The target is a thioredoxin domain from Ignisphaera aggregans.

Target sequence: MSPIKEDPINEIDELDSILNTMAQNIIRTSYSRDKTFSNIQTKCCNTVIEGGISIRSYSEFIQLINSCRVAFVLITTTYCPYCQLFKPVFFRVAREFAGKAVFIEANADYVPEVAETFNVYSTPTTVIIIDKRPIDAILGYIPYNHFKRYVNDIVSYAECGEI

Starting binder sequence: DSYSLRLEIFKKLKALGIEYEFNPQKYRDPKSILRNIMEKEGLTYKQAFEIFTKPPEEAVEIYRAQ

All structures and binding outcomes described here come from computation rather than measurement.

With the starting design as the baseline, p.Tyr3Glu keeps predicted affinity for the target about level. Tyr3, in the binder's first helix, lies against the target's Ile138, Ile142, His146 and Tyr150. Glutamate holds on to Ile138 and Tyr150, probably through the carbon stem of its side chain, while the binder's Arg28 picks up the target's Leu139. The aromatic ring seems dispensable, but the change is not kept.

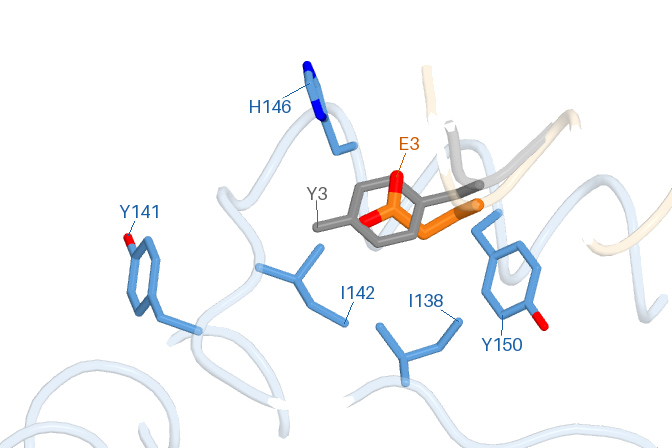
The p.Tyr3Glu change beside target Ile138, Ile142, His146 and Tyr150, with the old side chain in gray, the new one in orange and target residues in blue. These views use one predicted model apiece and draw its polar contacts as dashes; some don't hold up in repeat predictions, and the text doesn't count them.

The flag on p.Asp1Glu is that it possibly does nothing to predicted affinity. Asp1, at the binder's flexible tip, forms a salt bridge with the target's Arg149, whereas the longer glutamate rests against the target's His146. An exposed ion pair at a chain end is often worth little, which may explain the even trade. Asp1 stays.

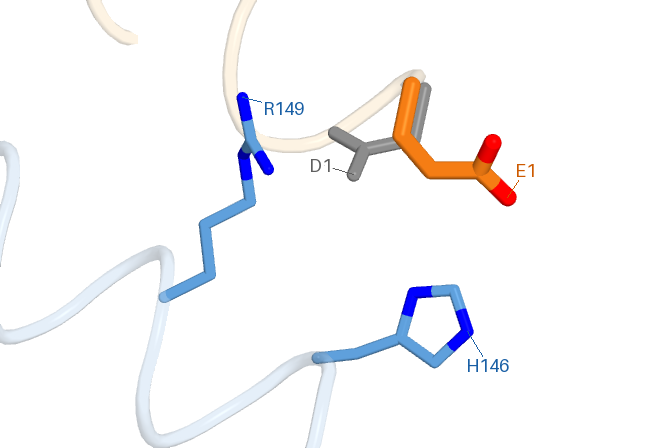
The p.Asp1Glu change with target His146 and Arg149.

Basically, p.Tyr3Thr pushes predicted binding downward. Of the target residues that tyrosine covers, threonine reaches only Tyr150. Glutamate also reaches Ile138 and is tolerated, so the likely trouble is that a short, branched side chain leaves that hydrophobic residue uncovered. The starting design remains the best design so far.

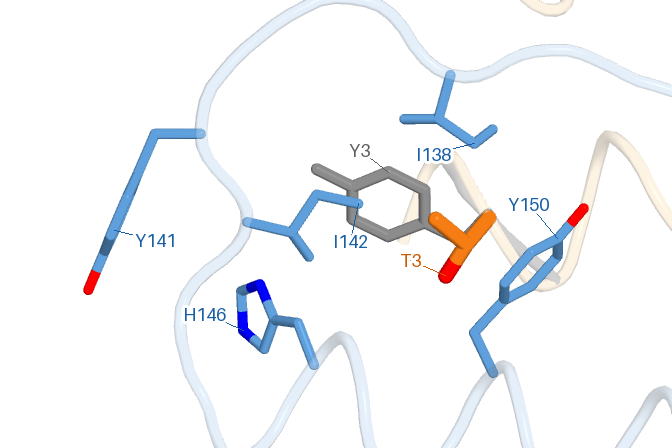
The p.Tyr3Thr change with target Ile138, Ile142, His146 and Tyr150.

The p.Phe10Tyr mutant is expected to bind more strongly than the best design so far. Either ring at this first-helix position sits against the target's Ile135 and Tyr157, and the only other difference is that the binder's Phe22 loses touch with Ile135. The added hydroxyl may suit a partly exposed site, but the contacts do not explain the gain. Tyr10 is carried forward.

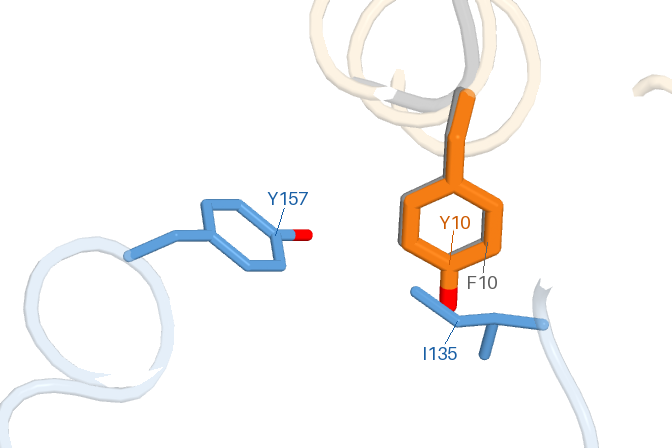
The p.Phe10Tyr change with target Ile135 and Tyr157.

If p.Lys11Glu/p.Pro24Ile is introduced into the binder, binding is predicted to weaken greatly. Glu11, in the first helix, still leans on the target's Tyr157 and avoids the lysine's closeness to the target's like-charged Arg33. In the binder's loop, Ile24 extends proline's contact with the target's Ala137 to Asn119 and Leu139.

Elsewhere, the binder's Tyr3 and Glu8 gain hydrogen bonds to the target's Asp153 and Tyr157, respectively, but Tyr3 leaves the target's Ile138 and Ile142, and the binder's Asp1 loses its salt bridge. Removing a rigid proline may unsettle the loop, though the two changes cannot be judged separately. Neither is kept.

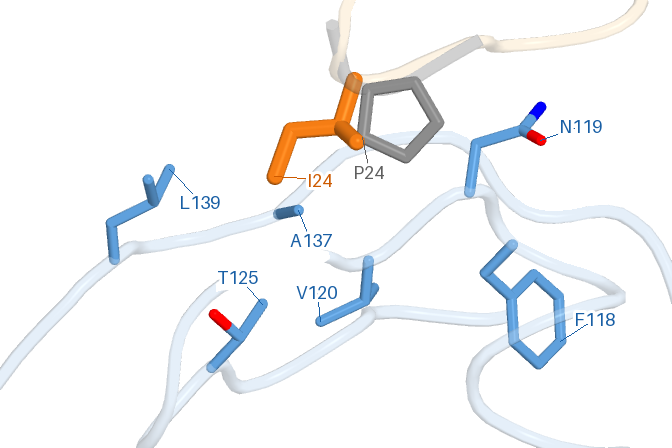
The p.Pro24Ile change with target Asn119, Ala137, Leu139 and their neighbors.

Against the best design so far, p.Tyr27Asn raises predicted affinity for the target. Tyr27 sits in the binder's loop with no lasting target contact, and asparagine only grazes the target's Ala137. That seems too little to account for the improvement. A small polar residue might let the loop settle more comfortably, but this is conjecture. Asn27 joins Tyr10 in the design.

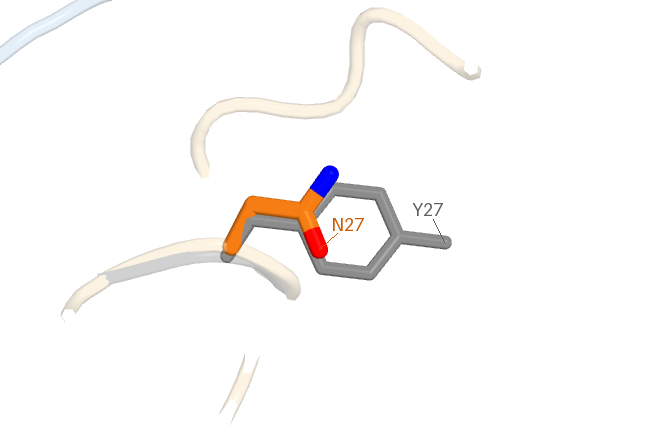
The p.Tyr27Asn change, with no target residue near enough to be drawn.

For p.Tyr3Ile, the prediction flags a possible loss of affinity. Like threonine, isoleucine keeps the target's Tyr150 and gives up Ile138, Ile142 and His146. The binder's Leu34 also slips off the target's Leu15. Hydrophobicity alone is evidently not enough here. Threonine and isoleucine both branch close to the backbone, which limits their reach and suits a helix less well than glutamate does. Tyr3 is retained.

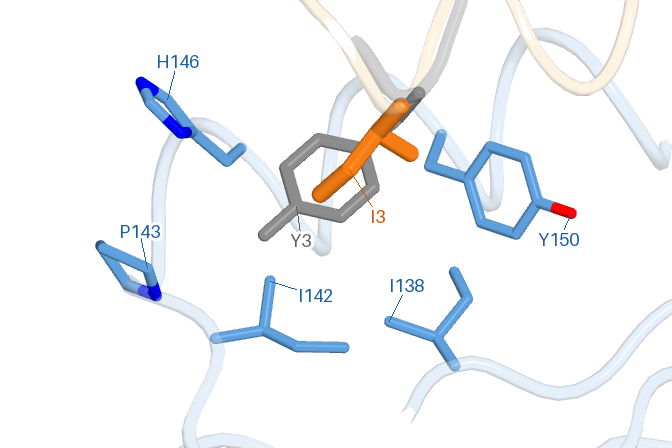
The p.Tyr3Ile change with target Ile138, Ile142, His146 and Tyr150.

In short, p.Pro24Lys/p.Tyr45Pro sends predicted binding sharply downward. Beforehand, the binder's Pro24 rests on the target's Ala137, and Tyr45, in the binder's third helix, covers the target's Glu14 and Ile18. The mutant cannot be placed on the target reliably, so there are no new contacts to read. Proline at position 45 removes a broad ring and may distort the helix, while lysine at 24 puts a flexible, charged chain beside a nonpolar residue. Either could be responsible, and both are dropped.

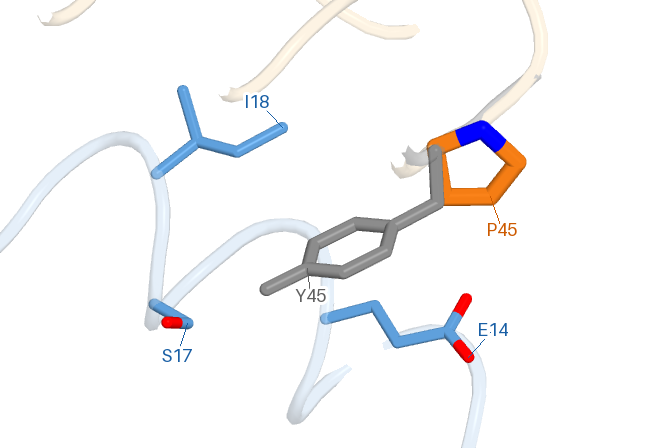
The p.Tyr45Pro change, with the mutant laid onto the earlier design's pose, beside target Glu14, Ser17 and Ile18.

The p.Ile9Met mutant will presumably bind on par with the best design so far, according to the prediction. Both side chains extend from the binder's first helix to the target's Met22. Exchanging a branched hydrophobic residue for a flexible one of similar size preserves that contact, suggesting that exact shape matters little here. Ile9 stays.

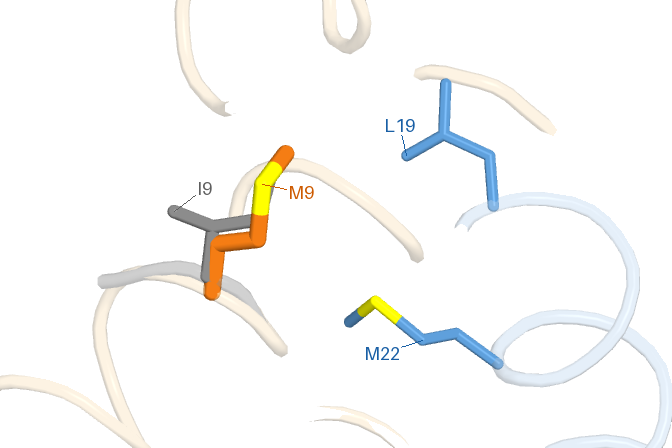
The p.Ile9Met change with target Leu19 and Met22.

With p.Tyr3Thr/p.Leu34Ile in the binder, binding is expected to become much weaker. Thr3 merely brushes the target's Asp136, Tyr150 and Ile154. In the binder's second helix, Leu34 spans the target's Leu15, Ile18 and Leu19, whereas Ile34 misses Ile18.

The binder's Arg6 also loses its hydrogen bond to the backbone of target Ala137, and the binder's Leu7 and Tyr10 part from the target's Asp153 and Tyr157, respectively. New contacts, including a salt bridge from binder Arg28 to target Asp136, apparently fail to compensate. Thr3 has already fared poorly alone, but this mutant cannot show how much Ile34 adds. The pair is discarded.

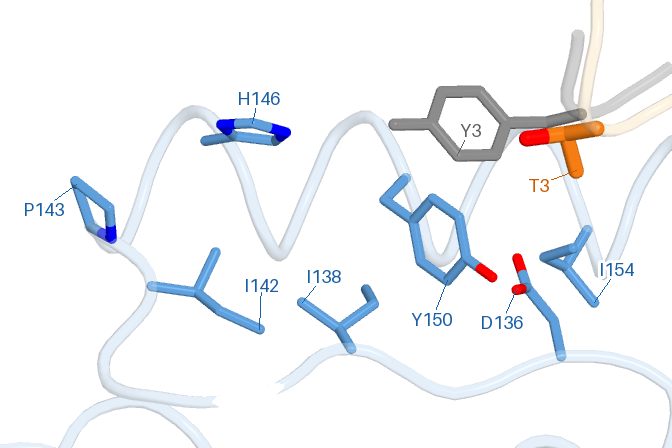
The p.Tyr3Thr change with target Asp136, Ile138, Tyr150, Ile154 and their neighbors.

Taking the best design so far as the baseline, p.Leu34Ile on its own lowers predicted affinity. This time isoleucine touches the target's Leu15 and Ile18 but misses Leu19. In neither mutant does it cover the whole patch that leucine does. The two residues have the same atoms, so the likely difference is shape: leucine forks farther from the backbone and can spread across the face of the target's helix. Leu34 is retained.

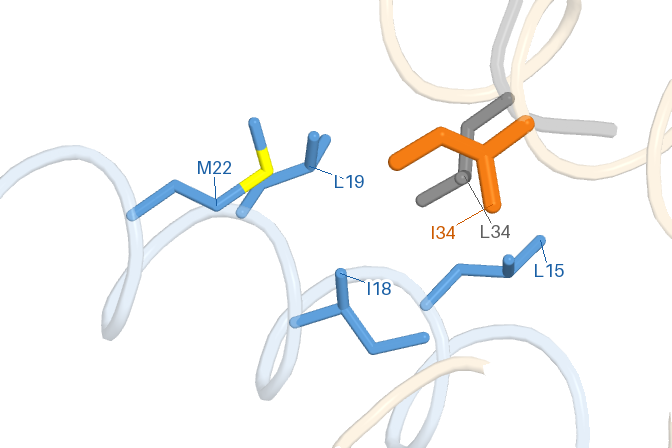
The p.Leu34Ile change with target Leu15, Ile18, Leu19 and Met22.

The p.Pro56Tyr change is flagged as possibly neutral for predicted affinity. Position 56 lies in the binder's fourth helix, where neither proline nor tyrosine makes a persistent contact with the target. A large ring presumably adds nothing when it has no surface to lie against, and the change is not adopted.

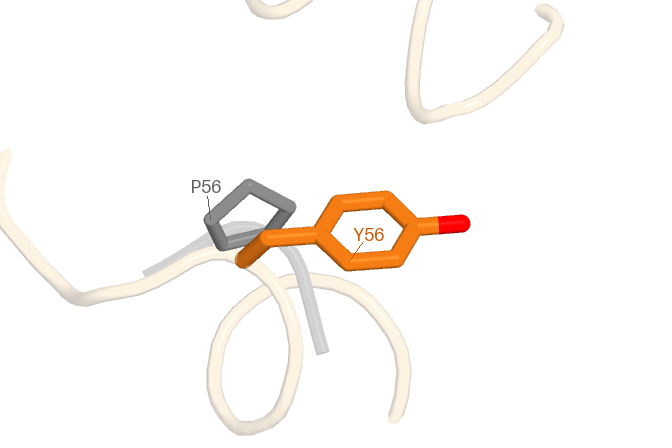
The p.Pro56Tyr change, with no target residue within drawing range.

Essentially, p.Arg28Phe leaves predicted binding where it is. In the best design so far, Arg28 in the binder's loop only skims the target's Leu139. Phenylalanine might seem a natural partner for leucine, but it forms no stable contact. Little is lost or gained, and Arg28 stays.

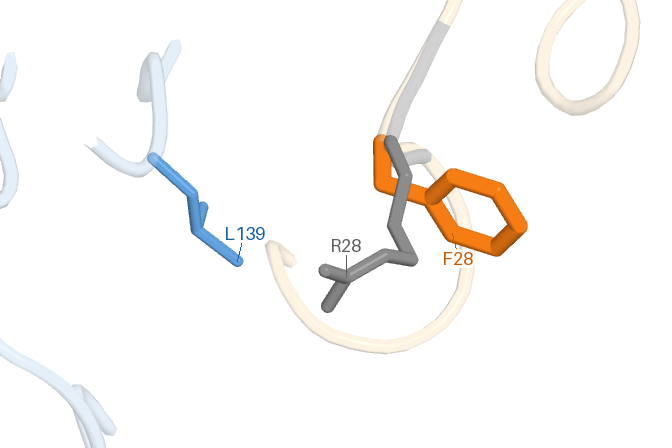
The p.Arg28Phe change with target Leu139.

The p.Leu7Phe/p.Tyr20Met mutant is predicted to show stronger binding than the best design so far. Leu7, in the binder's first helix, touches the target's Asp153 and Ile154. The larger phenylalanine keeps these and also reaches Ile135 and Tyr157. In the binder's loop, Tyr20 rests on the target's Ile135, while Met20 has no regular target contact.

Around them, the binder's Phe22 regains Ile135, Arg6 settles against the target's Asp136, and Arg28 forms a salt bridge with that aspartate, although Tyr3 lets go of the target's Ile142 and His146. Phe7 may fill the hydrophobic site more fully as Met20 makes room, but neither is tested alone, so the credit belongs to the pair. Both are carried forward.

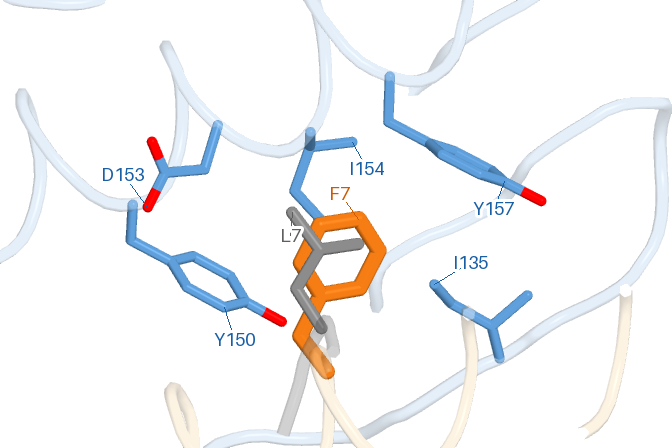
The p.Leu7Phe change with target Ile135, Tyr150, Asp153, Ile154 and Tyr157.

If p.Glu39Lys is introduced, predicted binding stays about the same. In the best design so far, this second-helix position has no steady partner on the target, and reversing its charge does not supply one. Farther off, the binder's Lys11 gains a salt bridge with the target's Asp153 while the binder's Glu8 comes unfavorably close to the same acid, effects that may cancel. Glu39 stays.

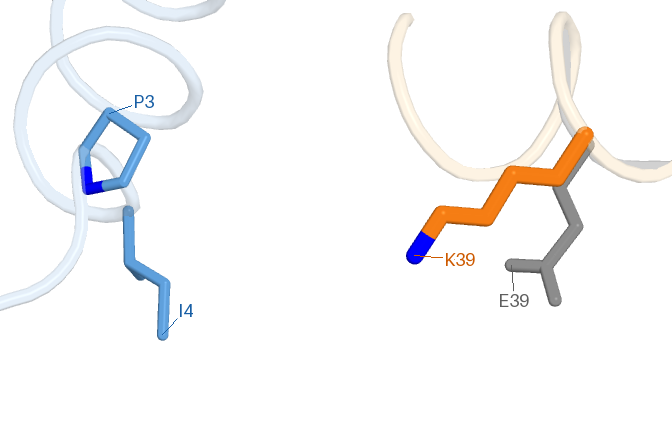
The p.Glu39Lys change with target Pro3 and Ile4.

Relative to the best design so far, p.Glu39Asp holds predicted affinity at baseline. Aspartate keeps the negative charge on a shorter side chain and likewise makes no lasting target contact. Taken with the lysine result, this suggests that neither charge nor length matters much at this position. The design is left as it is.

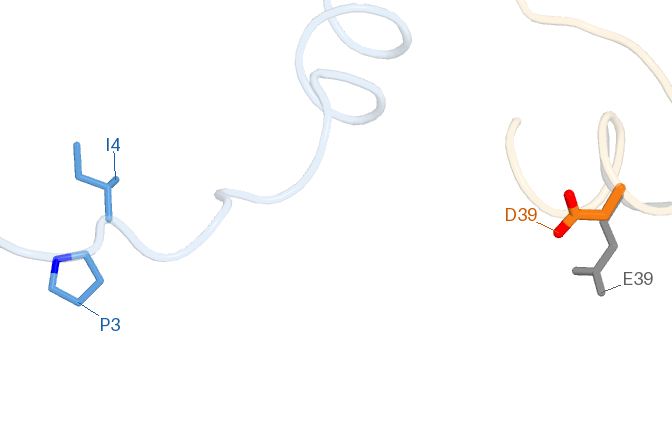
The p.Glu39Asp change with target Pro3 and Ile4.

The flag on p.Arg6Lys/p.Lys11Ile is a possible large loss of predicted affinity. Arg6, in the binder's first helix, lies against the target's Asp136, forms a salt bridge with it and donates a hydrogen bond to the backbone of target Ala137. Lysine preserves the polar links but not the close packing. Ile11 touches the target's Tyr157 just as Lys11 does.

The binder's Arg28 also loses its own hydrogen bond to the Ala137 backbone, while the binder's Tyr3 and Glu8 pick up the target's His146 and Met22, respectively. Arginine's flat guanidinium group may organize this site better than lysine's amine, but the contact differences are modest for such a drop, and Ile11 could contribute. Neither change is kept.

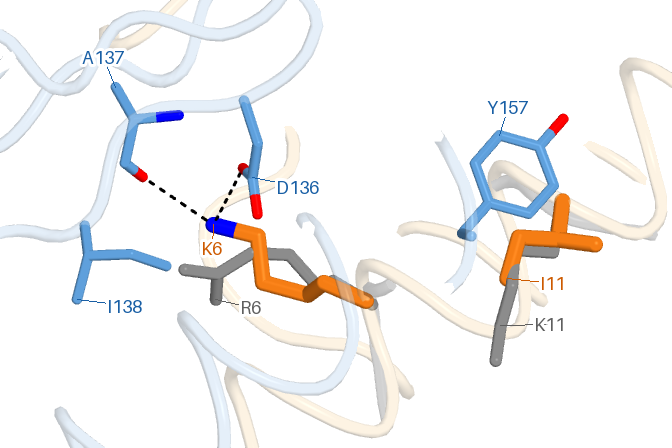
The p.Arg6Lys/p.Lys11Ile changes with target Asp136, Ala137, Ile138 and Tyr157.

Put simply, p.Arg6Leu drives predicted binding steeply downward, and the mutant has no dependable pose on the target. Leucine's side chain can neither pair with the target's Asp136 nor donate a hydrogen bond to the backbone of Ala137. Since this change comes alone, it points to Arg6 as an anchor, probably because it satisfies polar groups that the binder would otherwise cover without a partner. Arg6 is retained.

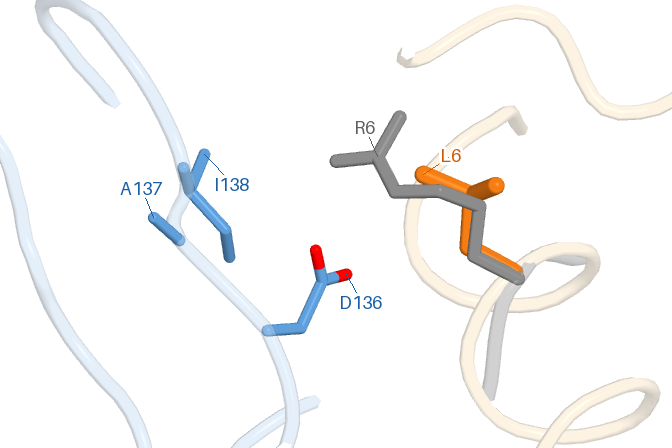
The p.Arg6Leu change, with the mutant laid onto the earlier design's pose, beside target Asp136, Ala137 and Ile138.

The best design overall carries p.Leu7Phe/p.Phe10Tyr/p.Tyr20Met/p.Tyr27Asn. It is predicted to bind far better than the starting design, and its interface is modelled with confidence.

Final binder sequence: DSYSLRFEIYKKLKALGIEMEFNPQKNRDPKSILRNIMEKEGLTYKQAFEIFTKPPEEAVEIYRAQ

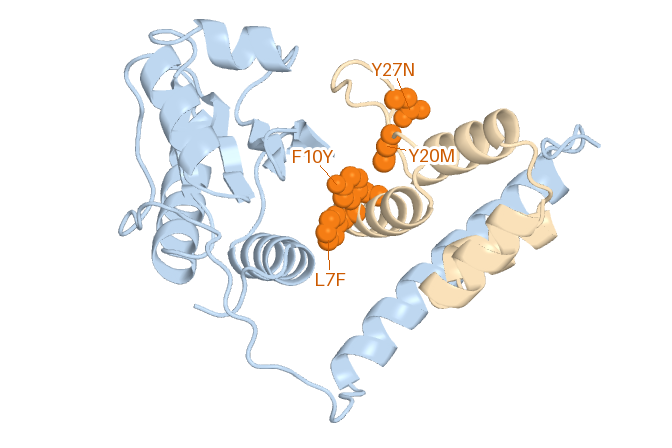
The whole final complex, with the target in pale blue, the binder in pale orange and the side chains that differ from the start as orange spheres.

For this target, the predictions favor a polar anchor surrounded by well-fitted hydrophobic side chains. The anchor is arginine at binder position 6, engaging the target's Asp136 and the backbone of Ala137. Beside it, they favor aromatic rings against the target's Ile135 and Tyr157: tyrosine at binder position 10, and phenylalanine at 7 together with methionine at 20. Binder position 3 does best with enough reach for the target's Ile138 as well as Tyr150, and position 27 prefers asparagine to tyrosine.

On the target helix bearing Leu15, Ile18, Leu19 and Met22, the predictions favor leucine at binder position 34 and accept isoleucine or methionine at 9. The binder's Phe49 and Phe52 also lie on this helix, and its Phe22 covers the target's Phe118, Val127 and Pro134 through Ala137, but these rings are never varied, so their importance is inferred from contacts alone.

The predictions argue against leucine at binder position 6, threonine or isoleucine at 3, and isoleucine at 34. Replacing the binder's Lys11, Pro24 or Tyr45, or putting lysine at 6, also calls for caution, though those changes appear only in poorly performing pairs. The changes tried at binder positions 1, 28, 39 and 56 make little difference to predicted binding.